Side-chain replacements in a nanobody against a Nocardia PemK/MazF toxin

The nanobody covered a surface of this type II toxin-antitoxin system toxin formed by the C-terminal helix and a neighbouring leucine-bearing loop. All structures and binding effects described here were computed, and none was measured.

Target sequence: MKRGEVWTCAPMRPSGEPMPGRRPVIVVSDTSVIDSPYRWLHVVPLHDSDPGHLLATKTAHGWANALEIHPVYRPWLTEAVGALTEHEAESLDARLRATVGL

Starting nanobody: QVQLQESGGGLVQAGGSLRLSCAASGSIFYPIAMGWYRQAPGKEREFVAAILGPINIDYADSVKGRFTISRDNAKNTVYLQMNSLKPEDTAVYYCAVIWGGFYQKNYWGQGTQVTVSS

In silico complex, binder last:
Amino acid sequence: MKRGEVWTCAPMRPSGEPMPGRRPVIVVSDTSVIDSPYRWLHVVPLHDSDPGHLLATKTAHGWANALEIHPVYRPWLTEAVGALTEHEAESLDARLRATVGL
Amino acid sequence: QVQLQESGGGLVQAGGSLRLSCAASGSIFYPIAMGWYRQAPGKEREFVAAILGPINIDYADSVKGRFTISRDNAKNTVYLQMNSLKPEDTAVYYCAVIWGGFYQKNYWGQGTQVTVSS
């Protein structure tokens, strides 16, 4: 797993029973957190339709909305489905910085 | 309330240039992002260019190297310099901003027509 990869996020109850909200997400945690045993990562969900504002950006995997930075439980990331291109990652990073005032 | 006033559209020959302006007005104006979209007849609205936060700029691949976005903070104005125009650039160009503050809000201009003749 690397920053900028697209993974299927499949939420599960503690029992292992599936929860609603299965969808592709972009991993945006720092590499040092990803390579650690820490159980939580930050992701940006992908949408099928354009959210319609400048803090969203189109990717080959759907629309990323930088206003939606979510913590997820690492085991919910079940399958790698792709990665952002360099341009897509730069576009998302610029929006993430703008969103959080950096 | 924020108002956006666009100007600079028109008819131009292929290979020509236009400069679009969008002046933002309002008593409290702290944009998170300012930029441009365009919509051609029968097509979905598409992203063109944006200034994101204080220093970051993003362009759609189709306009990279031909269009330049800039801003004048003293005038709360964003510009789009469009060079090497092509018939495919024909569209209504919309100014957009995301306003900061307690509730983030999207604002849109009324649009300005750009027509590039072959």

Numbering is sequential along each chain, not by an antibody scheme. The target's loop presented H53, L54 and L55, while its helix offered small nonpolar A94 and A98 among polar H87, S91, R95 and R97. Every replacement was made in the binder, and each mutant was built on and compared with the current lead, initially the starting nanobody.

1. With L52F/I98L/Y103L, predicted association with the target improved. In CDR2, the larger F52 kept leucine's contacts with target A94 and R95 and also reached L54 and L55, bridging helix and loop. In CDR3, L98 lost contact with target L54, while L103 met target L67, which tyrosine had not steadily touched. Added hydrophobic packing plausibly helped, though no single replacement could be credited. This mutant became the current lead.

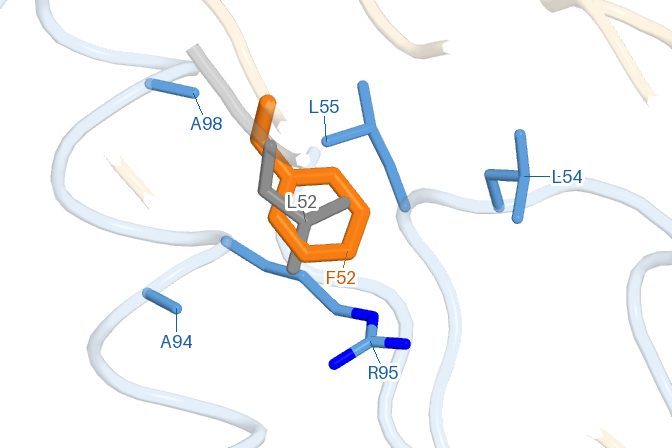
L52F beside target L54, L55, A94, R95 and A98, with the old side chain gray, the new one orange and the target blue. These views use one predicted model apiece and draw its polar contacts as dashes; the text goes by what most predictions agree on, which may be fewer bonds.

2. N56V/L103F: predicted binding deteriorated sharply. Binder N56, in CDR2, had hydrogen-bonded to target R97 and the backbone of target L102, which valine's side chain cannot do. The mutant could not be placed reliably, leaving each replacement's share unknown.

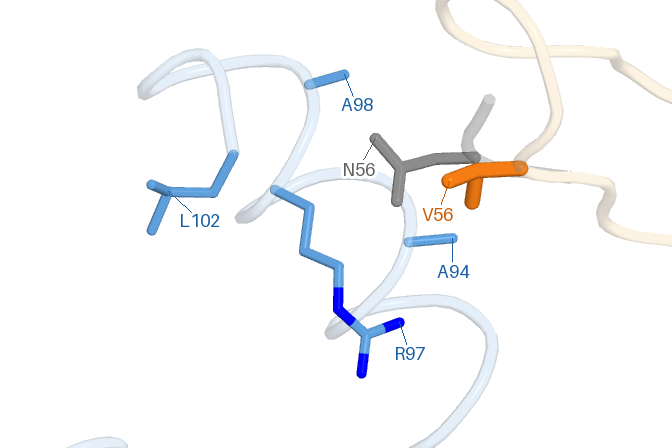
N56V with target A94, R97, A98 and L102.

3. N56I was made alone, and the predicted outcome was a decline. Isoleucine lay against target A94, R97 and A98 but gave up both of asparagine's hydrogen bonds. Extra nonpolar contact apparently did not repay that loss.

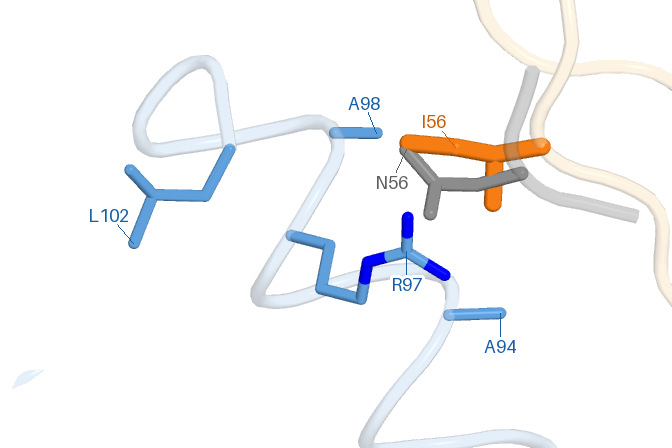
N56I near target A94, R97, A98 and L102.

4. For I57L/A96P/K105R, predicted binding strength shrank. Binder position 57 still only grazed target A94, and position 105 target G52 and H53, while P96 rested more fully on target L54. The contacts offered no clear explanation, though proline may have strained the base of CDR3.

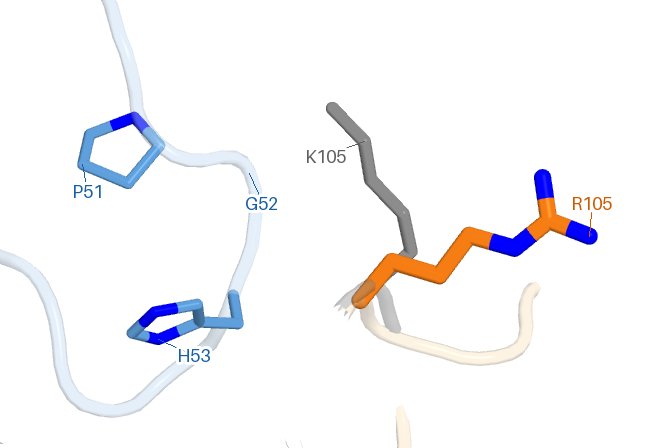
K105R beside target P51, G52 and H53.

5. The binder bearing N106G was predicted to engage the target less tightly than the current lead. This CDR3 asparagine had packed against target H53 and hydrogen-bonded to the backbone at G52 and L54. Glycine kept no steady contact, suggesting that asparagine had fastened CDR3 to the loop.

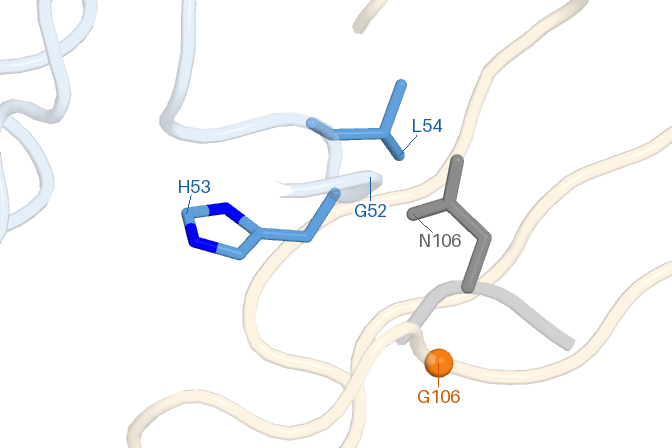
N106G with target G52, H53 and L54.

6. With Y30G/I32F, modelled association improved. In CDR1, F32 touched target A98 as well as L55, while position 30 made no steady contact before or after. Binder F52 also reached A98, and N56 traded its hydrogen bond to the backbone of target L102 for one to A94. Fuller packing between helix and loop may have helped, but neither replacement was tested alone. This mutant became the current lead.

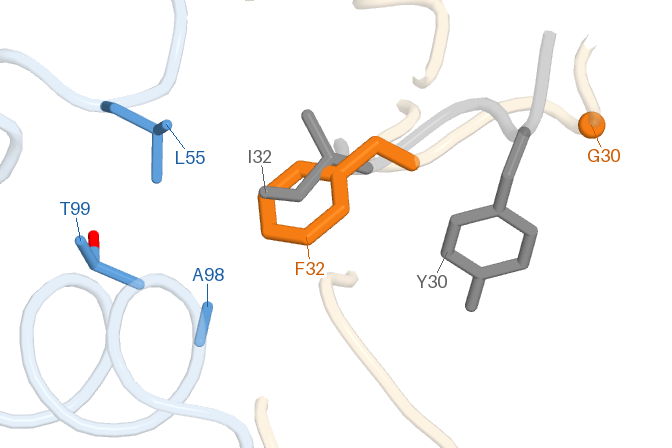
I32F and Y30G, with target L55, A98 and T99.

7. N56I, on this new background: predicted binding fell steeply, and no dependable pose emerged. Isoleucine could not reproduce asparagine's hydrogen bond to the backbone of target A94, which again pointed to a polar role for this position.

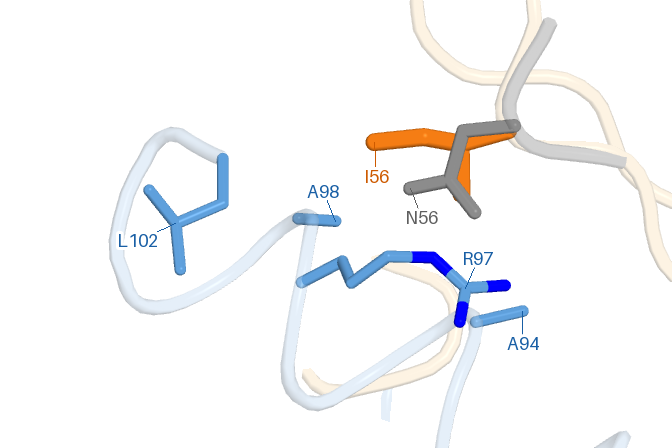
N56I laid onto the earlier design's pose, near target A94, R97, A98 and L102.

8. N56I/L103P/Q104G came next, and the computed result was a large decline. Beyond removing the amide at 56, it replaced the leucine that met target L67 and a glutamine that brushed target H53 and L67. With no trustworthy pose to inspect, it showed only that the CDR3 replacements did not rescue N56I.

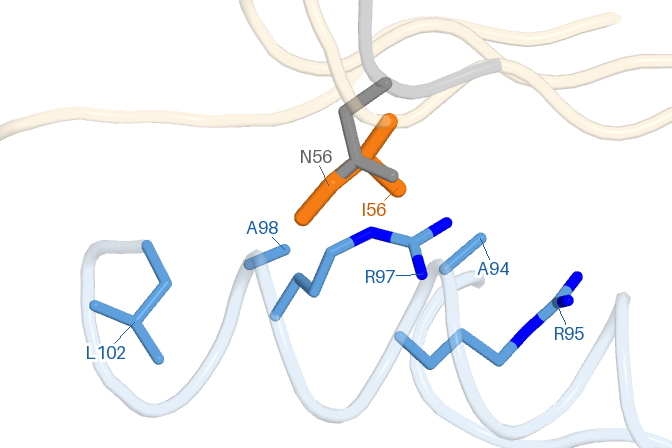
N56I laid onto the earlier design's pose, with target A94, R95, R97, A98 and L102.

9. For L103W, predicted binding strength dropped. Leucine had rested on target L67, whereas tryptophan, like the original tyrosine, found no steady partner. A compact aliphatic side chain seemed to suit this spot better than a bulky ring.

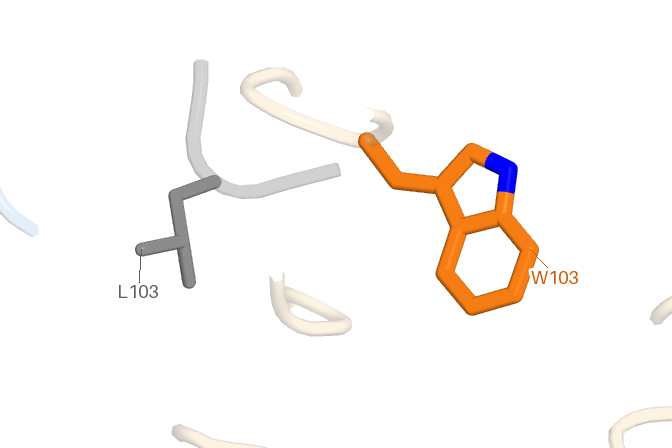
L103W, with the old binder laid onto the new pose and no target residue close enough to draw.

10. The binder bearing F52H/V97L was expected to engage the target far less tightly, and its placement was uncertain. Binder F52 had touched target L54, L55, A94, R95 and A98, whereas V97 had only skimmed L54. Putting polar histidine into that largely nonpolar site was the likelier cause, though the two effects were not separated.

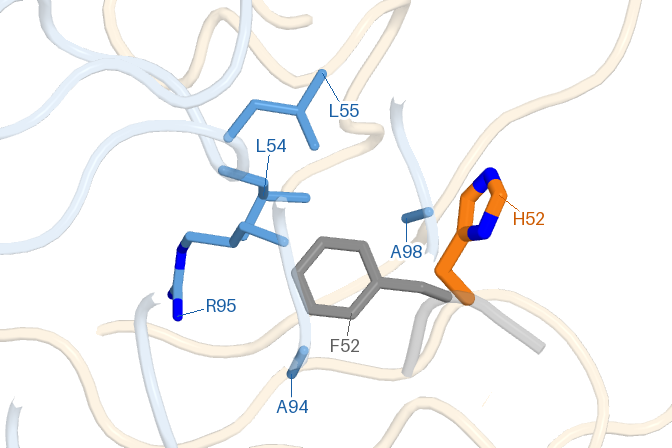
F52H laid onto the earlier design's pose, among target L54, L55, A94, R95 and A98.

11. With F32N/K105Q, predicted association seemed to hold. Asparagine lost the ring's contacts with target L55 and A98, position 105 still barely reached target H53, and binder Q104 settled against target L67. Either the ring at 32 was dispensable or its loss was offset. The current lead was retained.

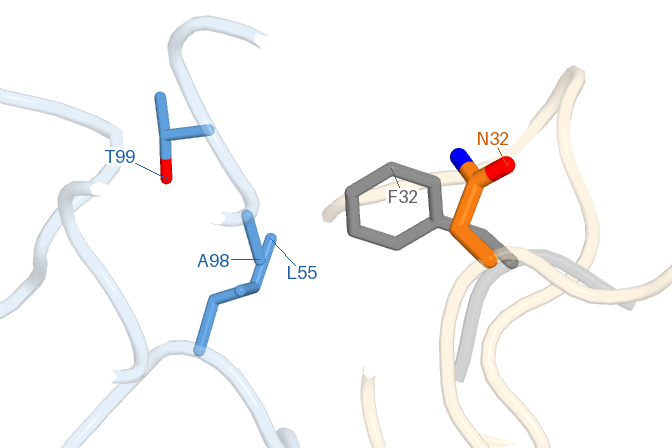
F32N beside target L55, A98 and T99.

12. D58Y/L98F: computed binding deteriorated greatly, with no credible pose. In CDR2, D58 had formed a salt bridge with target R95 and a hydrogen bond with S91, while binder L98 had lain on target L54 and L55. Losing the charge, crowding the loop, or both could have been responsible.

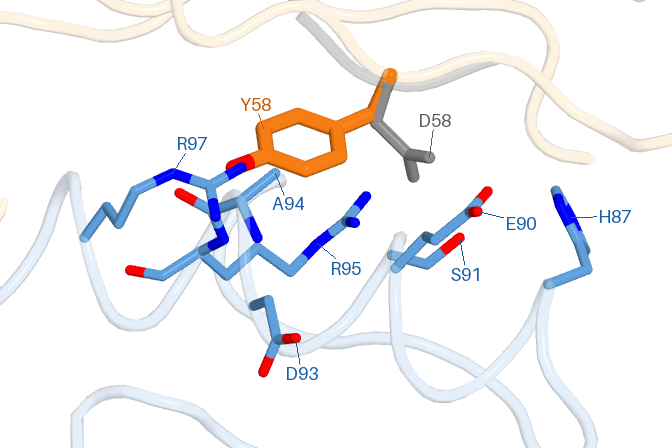
D58Y laid onto the earlier design's pose, with target residues including S91, A94 and R95.

13. N56H/A96F was introduced, and the predicted outcome was a severe decline. Histidine displaced the amide bonded to target A94, and phenylalanine replaced a small residue at the edge of target L54. Either ring may have fitted poorly, but the pose was too uncertain to tell.

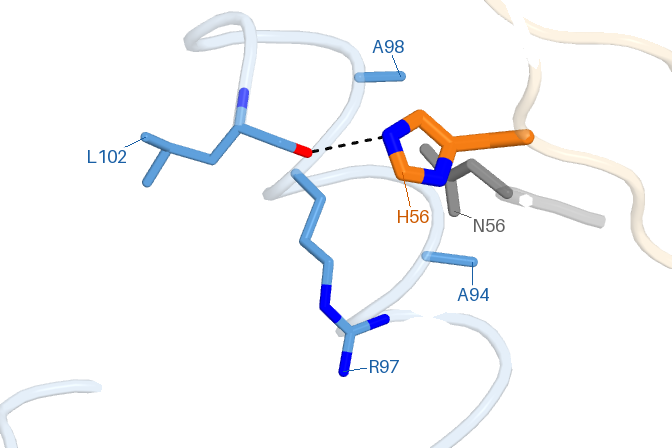
N56H with target A94, R97, A98 and L102.

14. For F32M/N56D/L98E, modelled binding strength diminished. D56 gained a salt bridge with target R97 but lost the backbone hydrogen bond to A94. M32 and E98 both kept target L55, while losing A98 and L54 respectively. The salt bridge from binder K64 to target E90 also disappeared. A charge against leucine may have been costly, so aspartate at 56 could not be judged separately.

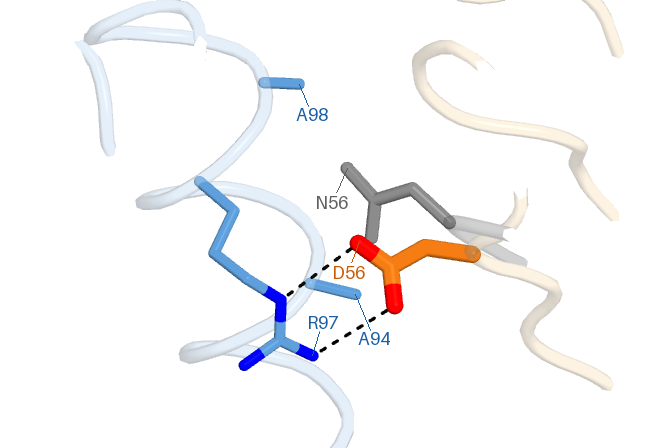
N56D beside target A94, R97 and A98.

15. The binder bearing F102R was predicted to engage the target more tightly. Neither side chain at this CDR3 position made steady target contact, although binder D61 regained a hydrogen bond to target H87 and A96 packed against target L54. The benefit was presumably indirect, and the contacts did not reveal its mechanism. This mutant became the current lead.

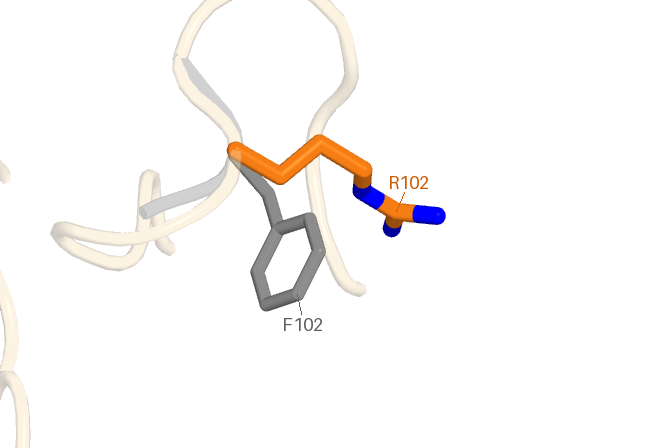
F102R, with no target residue close enough to draw.

16. With N56I on this background, predicted association deteriorated drastically, leaving no reliable pose. Asparagine had been hydrogen-bonding to both target R97 and the backbone of A94, and losing those bonds was the probable cause.

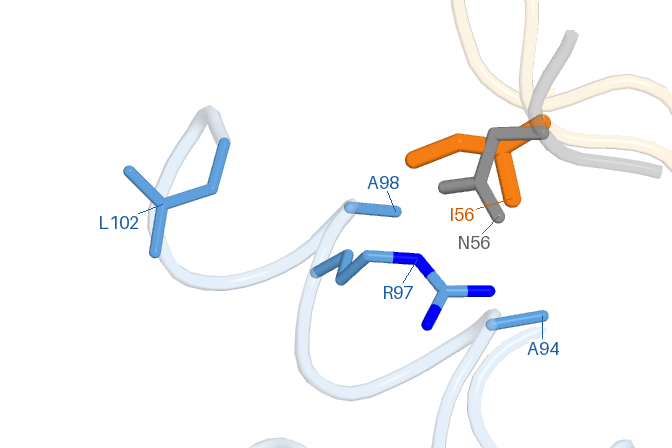
N56I near target A94, R97, A98 and L102.

The best design was mutant 15, carrying Y30G/I32F/L52F/I98L/F102R/Y103L. Its predicted binding was far better than the starting nanobody's, with moderate confidence in the modelled interface.

Final nanobody: QVQLQESGGGLVQAGGSLRLSCAASGSIFGPFAMGWYRQAPGKEREFVAAIFGPINIDYADSVKGRFTISRDNAKNTVYLQMNSLKPEDTAVYYCAVLWGGRLQKNYWGQGTQVTVSS

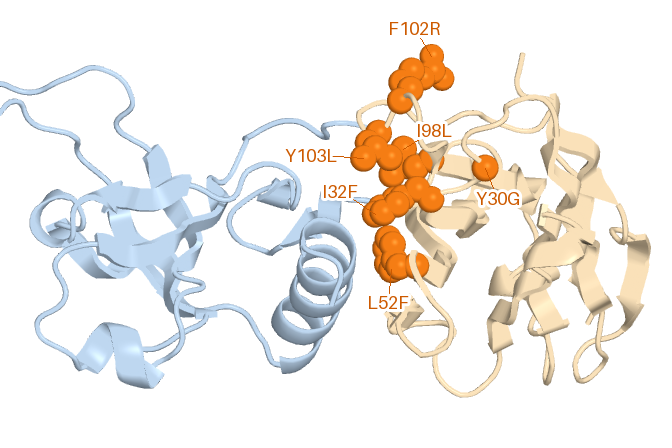
The final complex, with the target pale blue, the binder pale orange and side chains differing from the start as orange spheres.

For this target, the predictions favored a hydrophobic centre with polar anchors around it. Binder F52 spanned the target's loop leucines and helix, L98 covered L54 and L55, and L103 reached L67. The best-supported anchors were binder N56, bonding to the helix, and N106, bonding to the loop backbone. Binder D58, D61 and K64 complemented target R95, H87 and E90 respectively, although their individual contributions were untested. Position 32 appeared tolerant, and arginine was preferred to phenylalanine at binder position 102.

The clearest things to avoid were isoleucine at 56, glycine at 106 and tryptophan at 103. Histidine at 52, tyrosine at 58, proline or phenylalanine at 96, and phenylalanine or glutamate at 98 also accompanied weaker predicted binding, but only in combination with other replacements.